Biochemist: An arginine juts from a strand of our target, ribonuclease H from Burkholderiales, toward a 94-residue minibinder.

Target sequence: MPLRHWTVYFDGSAMPNPGRMGAGAVITEPDGTRHTLSLASHAIGCNNEAELRALTLALEELKARGATAVLAYTDNSILVEQLGTPGARPIARMAGLFEDARALLESFEEASLRWVPRHRNHEADALARASLGVAPKPAARKAPKKRR

Starting binder: DDAVVEVSAEDLREPDAFLAEILERFKDRRSIDFVRPLARFLNQFVEESVDDDPDDAEFLLMLNYRDEQGRRKRYFFRLSVRDGRLRLRVRRLN

Structure prediction before any mutation:
Amino acid sequence: MPLRHWTVYFDGSAMPNPGRMGAGAVITEPDGTRHTLSLASHAIGCNNEAELRALTLALEELKARGATAVLAYTDNSILVEQLGTPGARPIARMAGLFEDARALLESFEEASLRWVPRHRNHEADALARASLGVAPKPAARKAPKKRR
Amino acid sequence: DDAVVEVSAEDLREPDAFLAEILERFKDRRSIDFVRPLARFLNQFVEESVDDDPDDAEFLLMLNYRDEQGRRKRYFFRLSVRDGRLRLRVRRLN
């Protein structure tokens, strides 16, 4: 029996960095219906904290909507590495945020976290920036080439 | 236990061959319940990523299910793409 996946592209921004944090997300239901989140926080933090909080907010929204299978996309390779490595913690202040996010991912029947190049995450970035009252960055770049 | 399996894009388009290879690596042919969700996930990844992925893109998949005896099983899968080849790392957590 096939599972039907929900997708979410998410991003977080702290402006200034560190500073006030904003979250953006684009959720797509299995039937193609799209929803957006653009939420500012009063909390102060860095960009990586903002991105972790955006993930948590997006996953909680997906659970509230009844999702059991999730594909989550981020342009932050550090998040993918840290959440995919059992026991890894970048710093003590963020250890609780990583543990909370990991526990939430594990609460789904299926969950994946994928890296994508920034140009494929432009809308989530724009929503995160908009939550803080900041204009979208110009869309322009293709994914950079990497070594072989 | 950890396993690393290299998989071609052709293997992903042939799910039965892919299933057989995974079952051989894990030596537990009765525990195949994660393989069909994994195959769907990998096929979707290939379909979504072919045109603009960098050579070293990475992602993870986490599965949380119960086996035939009601025991909770958790798996982490880390997929990486290198030189046009897919490398799958699998770790069972309990």
């Amino acid at each position: 029996m096939p599972l039907r996946h929900w997708t979410v592209y998410f991003d977080g921004s702290a402006m200034p960095n560190p500073g006030r944090m904003g979250a953006g997300a684009v959720i797509t239901e299995p039937d193609g219906t799209r929803h957006t989140l653009s939420l500012a926080s009063h909390a102060i933090g860095c960009n990586n904290e903002a991105e972790l909080r955006a993930l948590t907010l997006a996953l909680e929204e997906l659970k509230a909507r009844g999702a059991t299978a999730v594909l989550a996309y981020t342009d932050n390779s550090i998040l993918v590495e840290q959440l995919g490595t059992p026991g890894a913690r970048p710093i003590a202040r963020m250890a609780g945020l990583f543990e909370d996010a990991r526990a939430l991912l594990e609460s789904f029947e299926e969950a994946s976290l994928r890296w994508v190049p920034r140009h494929r995450n432009h809308e989530a970035d724009a929503l995160a920036r908009a939550s803080l009252g900041v204009a979208p960055k110009p869309a322009a770049r293709k994914a950079p080439k990497k070594r072989r | 236990d950890d396993a690393v399996v290299e998989v071609s894009a052709e293997d992903l388009r042939e799910p039965d061959a892919f299933l057989a290879e995974i079952l051989e690596r894990f030596k537990d042919r009765r525990s195949i319940d994660f393989v069909r969700p994994l195959a769907r996930f990998l096929n979707q990844f290939v379909e979504e990523s072919v045109d603009d992925d960098p050579d070293d893109a990475e992602f993870l998949l986490m599965l949380n299910y119960r086996d035939e005896q009601g025991r909770r099983k958790r798996y982490f899968f880390r997929l990486s793409v290198r030189d046009g080849r897919l490398r799958l790392r699998v770790r069972r957590l309990n």

Where does that arginine fit in?

Structural biologist: It is target R114, met by F45 and E48 on the binder's second helix. Nothing here comes from an assay; structures and binding effects alike are model predictions. Each variant is compared with the template, the best design so far. Mutated residues are always the binder's, and their partners the target's.

Biochemist: Take F41→L/Q44→G/L63→A. Helical F41 rests against L71 and S112; Q44 grazes L71 and Y73, and L63 grazes E110.

Structural biologist: This is predicted to be damaging, with no reliable placement of the binder. Smaller side chains may cover less surface, and glycine can weaken a helix.

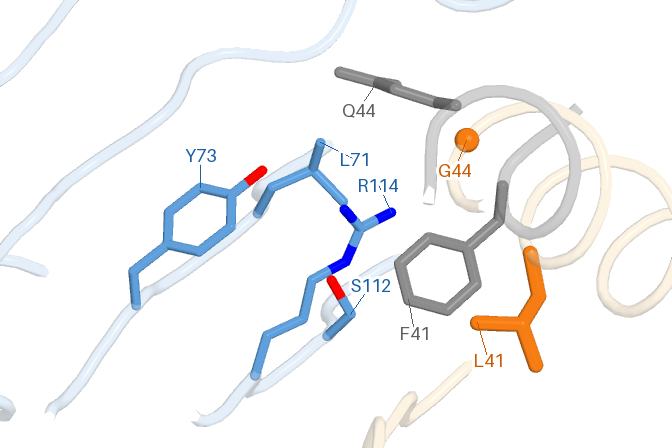
F41→L/Q44→G overlaid on the earlier pose near L71, Y73, S112 and R114, with old side chains gray, new ones orange and target residues blue. The close-ups each come from a single predicted structure, whose polar contacts are dashed; the text counts only contacts that most of the models share.

Biochemist: What about F59→W/R74→G/R91→D, on the strands? F59 brushes W115, R74 brushes E106, and R91 has no regular partner.

Structural biologist: Damaging, by prediction. The docking is uncertain, so the cause is unclear.

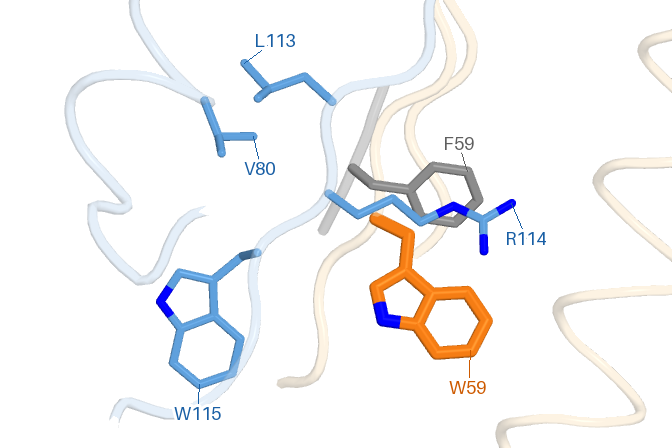
F59→W near target R114 and W115.

Biochemist: F45→Q/L60→Y/L61→M? F45 lies against R114; on the second strand, L60 skims V80 and L113, and L61 skims S112.

Structural biologist: The trio is predicted to be damaging. Without a dependable pose, I cannot single out a mutation.

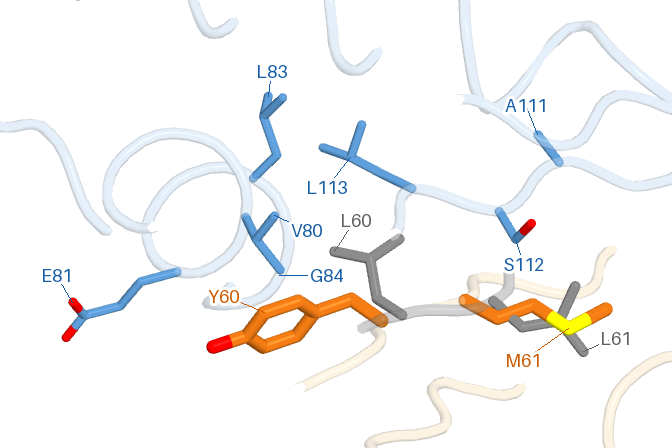
L60→Y/L61→M overlaid on the earlier pose near target V80, S112 and L113.

Biochemist: R40→A/F45→M/D52→R changes that helix. Besides F45's contact, R40 pairs with E110, and D52 with H119 and R120.

Structural biologist: It is predicted to be damaging, and the placement is doubtful. Both salt bridges lose their charged binder partner, and R52 might repel R120.

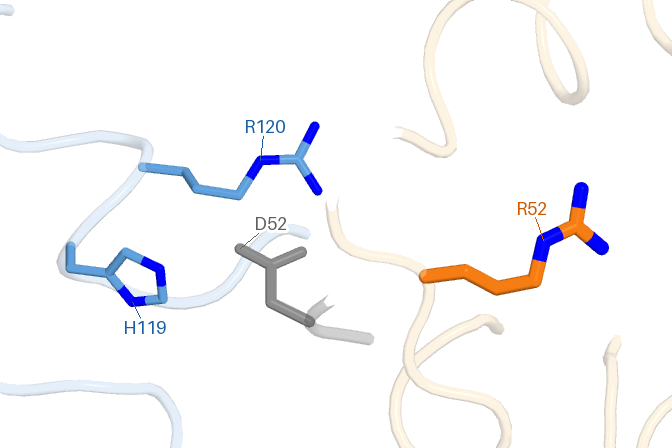
D52→R overlaid on the earlier pose near target H119 and R120.

Biochemist: And R36→A/D55→E, at helix and loop positions without lasting target contacts?

Structural biologist: The prediction is damaging, with no settled pose. The contacts offer no explanation.

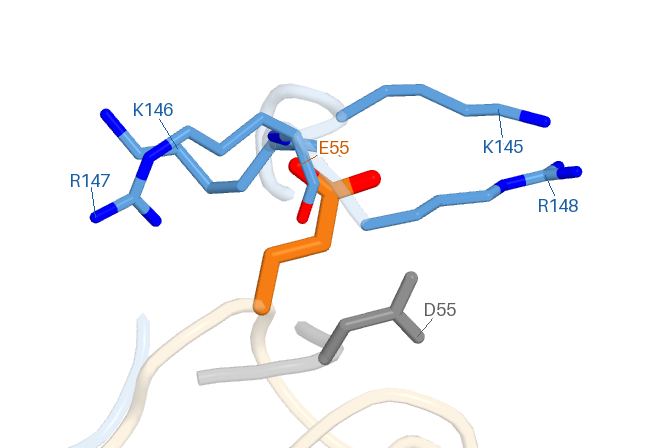
D55→E overlaid on the earlier pose near target K145 to R148.

Biochemist: F45→L/F59→K replaces the rings beside R114 and W115.

Structural biologist: That is predicted to be damaging. The docking is unreliable, though lysine near R114 could be unfavorable.

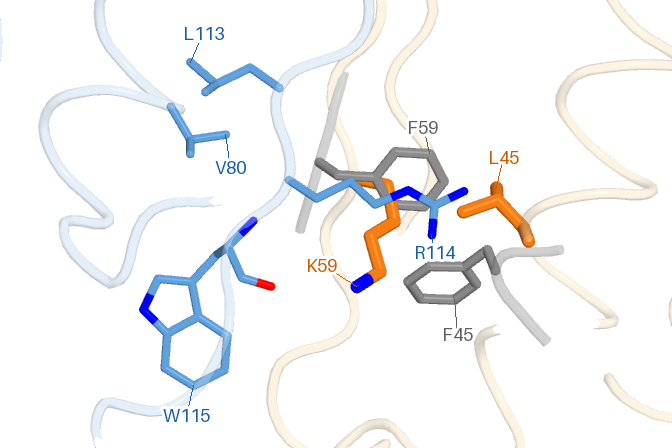
F45→L/F59→K overlaid on the earlier pose near target R114 and W115.

Biochemist: R40→Q/D56→G/D83→M? Only R40 has a steady partner, E110.

Structural biologist: Also predicted to be damaging, and the pose is uncertain. Losing that charge pair may contribute. The starting design remains the template.

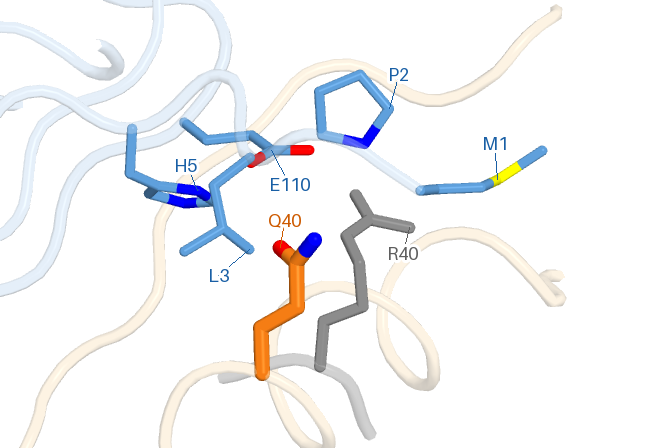
R40→Q near target H5 and E110.

Biochemist: Next is L61→I/M62→Y, on the second strand. L61 skims S112, and M62 leans on L105.

Structural biologist: This is predicted to be strongly advantageous, and becomes the template. I61 packs against R114, while Y62 covers L83 and L105 and hydrogen-bonds backbone to backbone with L113. Elsewhere, binder Q44 gains hydrogen bonds to Y73 and R114, and L60 meets E81, although the F45–R114 and D53–R120 contacts disappear. Isoleucine's preference for strands and tyrosine's broad ring may together help the binder extend the target's sheet.

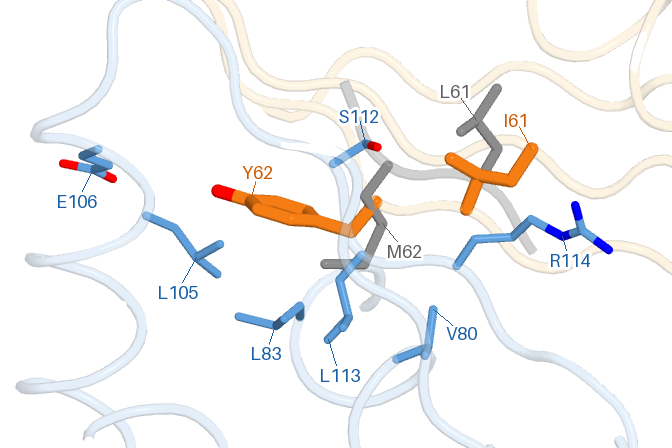
L61→I/M62→Y near target L83, L105, L113 and R114, with the old binder overlaid on the new pose.

Biochemist: How about D52→E/E58→Q? D52 forms a salt bridge with R120, and E58 brushes W115.

Structural biologist: The pair is predicted to be damaging. Q58 still brushes W115, but E52 has no stable partner, suggesting that length matters as well as charge.

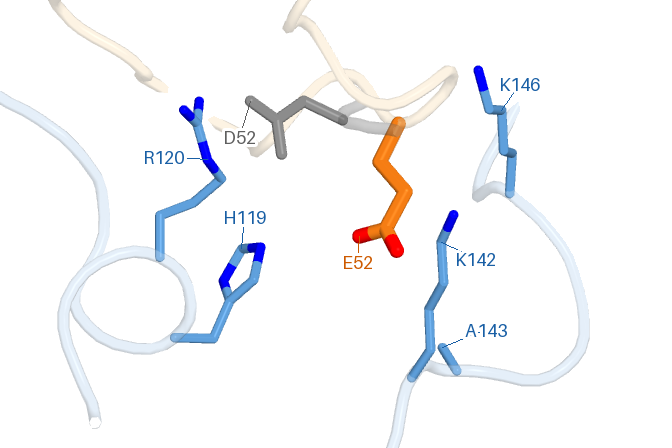
D52→E near target H119 and R120.

Biochemist: D51→E/D56→E/L60→S? Helical D51 pairs with R120, and D56 has no steady contact. L60 sits against S77, V80 and E81, its backbone bonded to W115.

Structural biologist: These are predicted to be advantageous, and all enter the template. E51 keeps the salt bridge and E56 stays unengaged. S60 retains V80 and the backbone bond, adding a hydrogen bond to E81. A hydroxyl plausibly suits that acid better than leucine, though its contribution is not isolated.

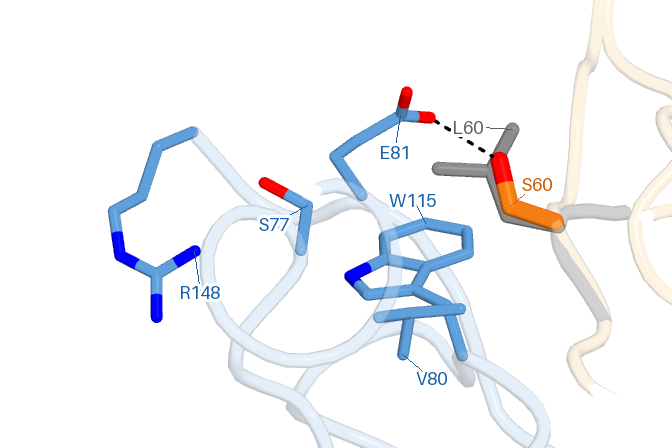
L60→S near target V80, E81 and W115.

Biochemist: Consider R40→A/E48→K/E58→D. R40 now lies against H5 and L71, E48 bridges R114 and R120, and E58 brushes W115.

Structural biologist: Severely damaging, the prediction says, with no credible pose. Placing lysine between two arginines probably turns attraction into repulsion.

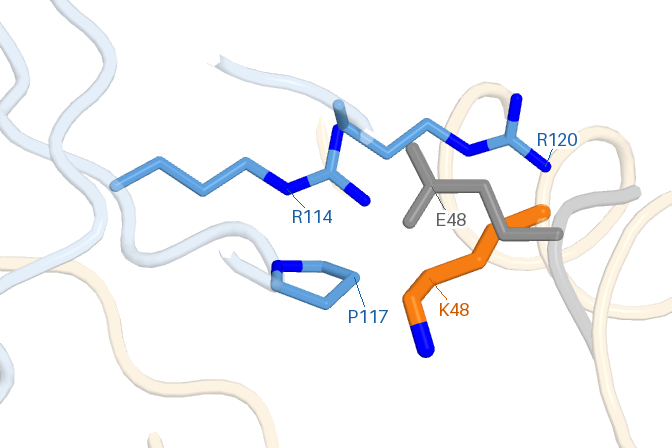
E48→K near target R114 and R120.

Biochemist: F59→Y/Y65→W/R72→Y? F59 contacts R114 and W115, and Y65 contacts E110. Third-strand R72 rests on E106 and bonds to the backbones of E106 and F108.

Structural biologist: The set is predicted to be highly damaging. The placement is uncertain, but tyrosine probably cannot reproduce arginine's several hydrogen bonds.

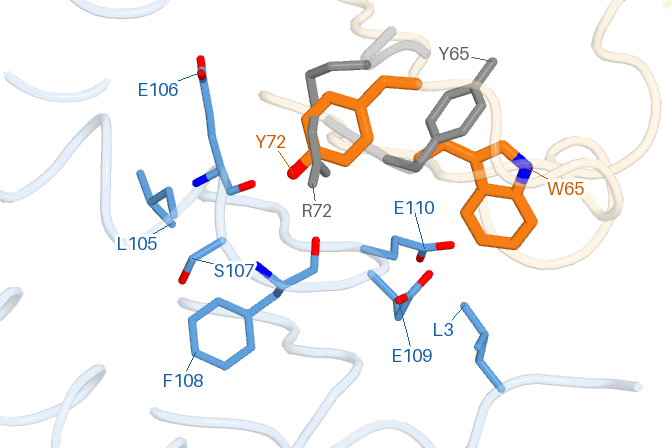
Y65→W/R72→Y overlaid on the earlier pose near target E106, F108 and E110.

Biochemist: Then Y62→Q/N64→M/L93→Y. Y62 engages L83, L105, E106 and L113. N64 rests on E106 and bonds to the L105 and A111 backbones; loop residue L93 touches G84 and P86.

Structural biologist: This is predicted to be very damaging, leaving no trustworthy pose. Losing the ring over the two target leucines is one possible cause.

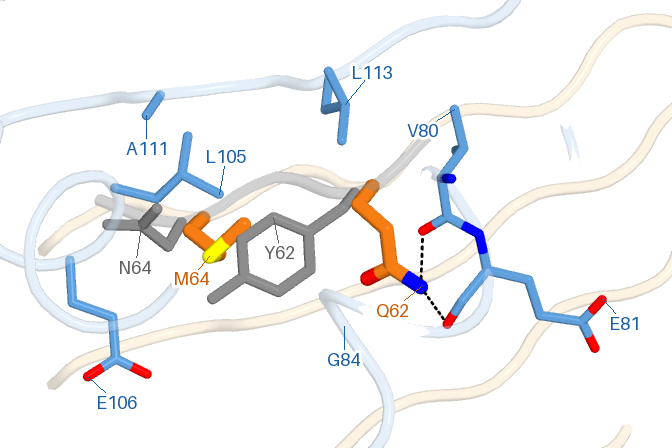
Y62→Q/N64→M near target L105, E106 and A111.

Biochemist: D55→E/N64→T? D55 has no regular partner, while N64 holds those backbone groups.

Structural biologist: Together they are predicted to be strongly damaging. E55 stays unengaged. T64 packs against L105, E106 and A111 and keeps the main-chain bond to A111, but asparagine's other hydrogen bonds go, as does binder L63's contact with E110. Those losses may matter in this template.

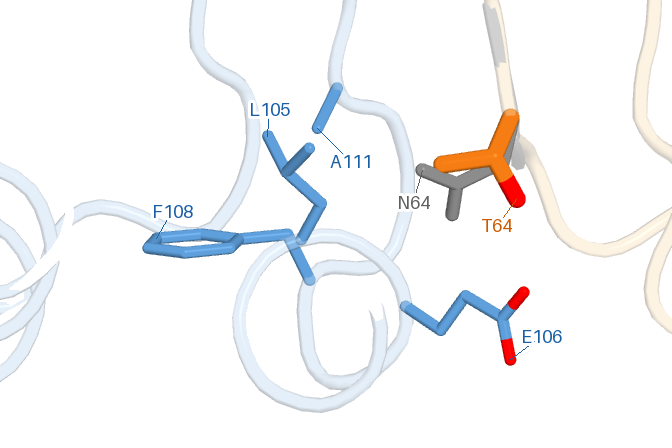
N64→T near target L105, E106 and A111.

Biochemist: E48→Y/Y62→N/R66→N? E48 bridges the two arginines, Y62 covers the leucines, and R66 holds E109 by both backbone bond and salt bridge.

Structural biologist: They are predicted to be severely damaging, with the docking unresolved. Removing charge pairs and a ring together probably costs too many anchors.

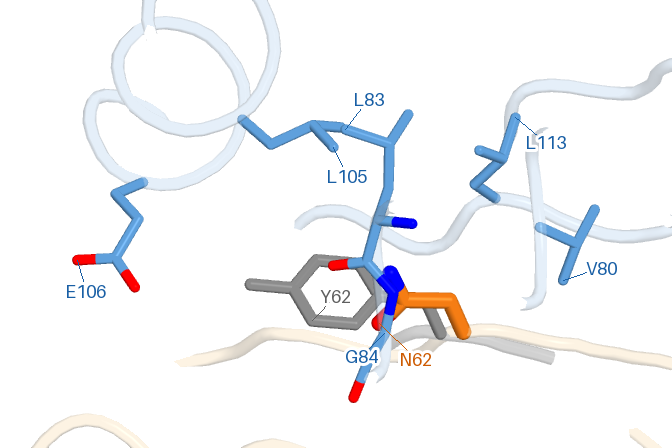
Y62→N near target L83, L105 and E106.

Biochemist: S60→M/I61→F/R66→N runs along the second strand, where these residues meet V80, E81 and W115, then R114, then E109.

Structural biologist: A very damaging change is predicted. No pose is dependable, but bulkier side chains might crowd the strand pairing, and asparagine cannot form a salt bridge.

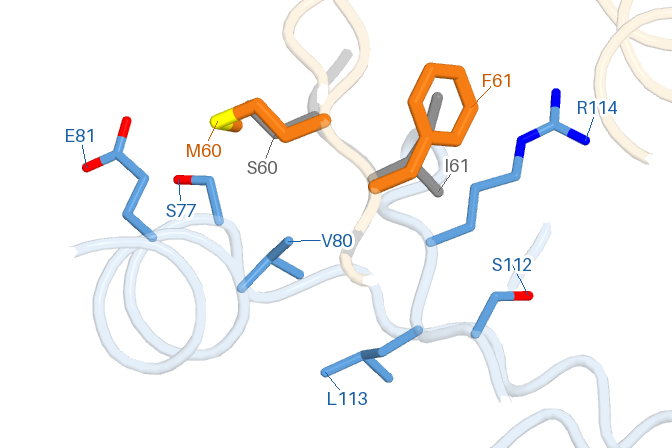
S60→M/I61→F near target V80, E81 and R114.

Biochemist: D55→E/F59→T? D55 is still free, and F59 lies against R114 and W115.

Structural biologist: This pair is predicted to be advantageous and joins the template. E55 finds no partner, but T59 packs against R114 and hydrogen-bonds to it and to the W115 backbone. Binder F41 gains contact with L71, while F76 loses E81. A small, strand-favoring hydroxyl residue seems suited to this polar spot.

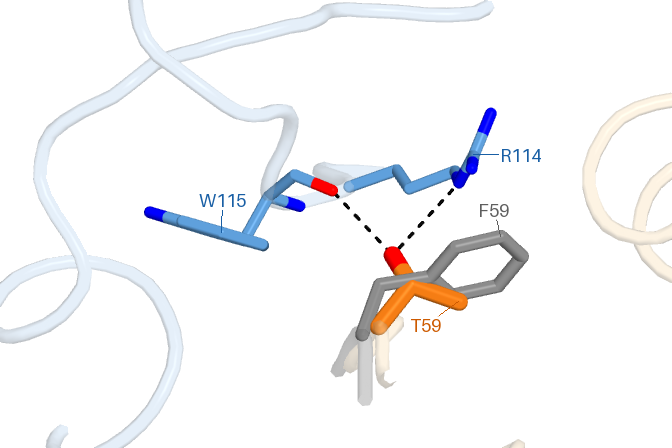
F59→T near target R114 and W115.

Biochemist: And E10→S/F41→H/N64→T? First-strand E10 has no steady contact, F41 touches L71 and S112, and N64 still bonds to L105 and A111.

Structural biologist: The combination is predicted to be advantageous and is kept. S10 stays unengaged. H41 packs against Y73, S112 and R114 and hydrogen-bonds to S112, and binder P37 gains E110. T64 repeats its earlier contacts, and L63 again loses E110. Histidine's polar ring may outweigh a cost at 64, but the template has also changed, so neither effect is isolated.

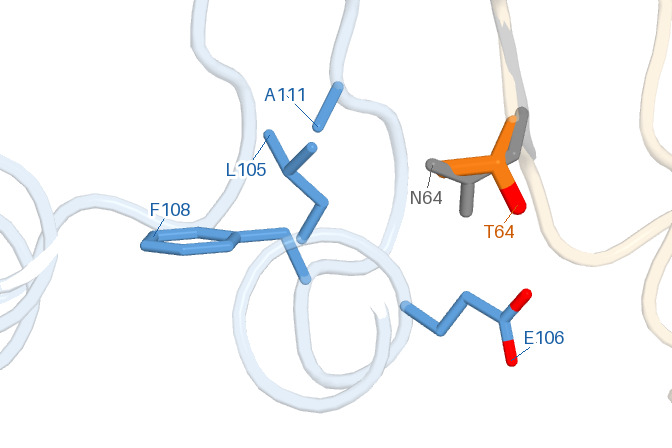
N64→T near target L105, E106 and A111.

Biochemist: Which design is best overall?

Structural biologist: That last variant, predicted to be strongly advantageous over the start, with a confidently modelled interface.

Final binder: DDAVVEVSASDLREPDAFLAEILERFKDRRSIDFVRPLARHLNQFVEESVEDDPEEAETSIYLTYRDEQGRRKRYFFRLSVRDGRLRLRVRRLN

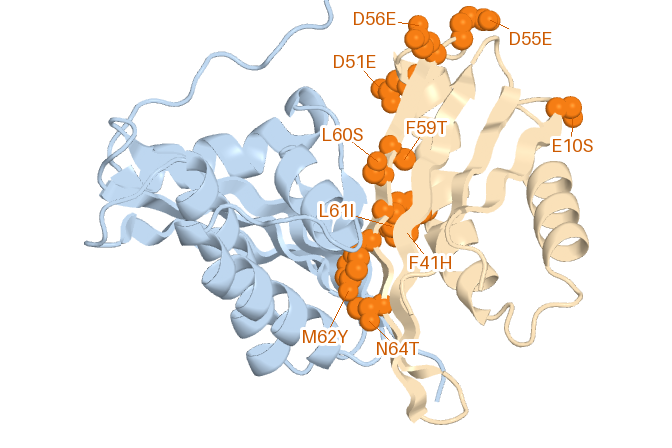
The final complex, target pale blue and binder pale orange, with side chains that differ from the start as orange spheres.

Biochemist: So what does this target want?

Structural biologist: The predictions favor a binder strand pairing through positions 60, 62, 64 and 66 with target W115, L113, A111 and E109. Along it, they favor small hydroxyl residues at 59 and 60, isoleucine at 61 against R114, and tyrosine at 62 over L83 and L105. Threonine at 64 depends on context.

On the helix, they favor R40 against H5 and L71, polar H41 and Q44 near Y73, and acidic E48, E51 and D52 facing R114 and R120. Binder arginines 66, 72, 74 and 78 meet target E109, E106 and E81.

They disfavor positive charge at 48 or 52, lengthening D52, adding bulk at 60 and 61, and giving up Y62, R66 or R72. Since every variant combines mutations, these preferences remain inferences.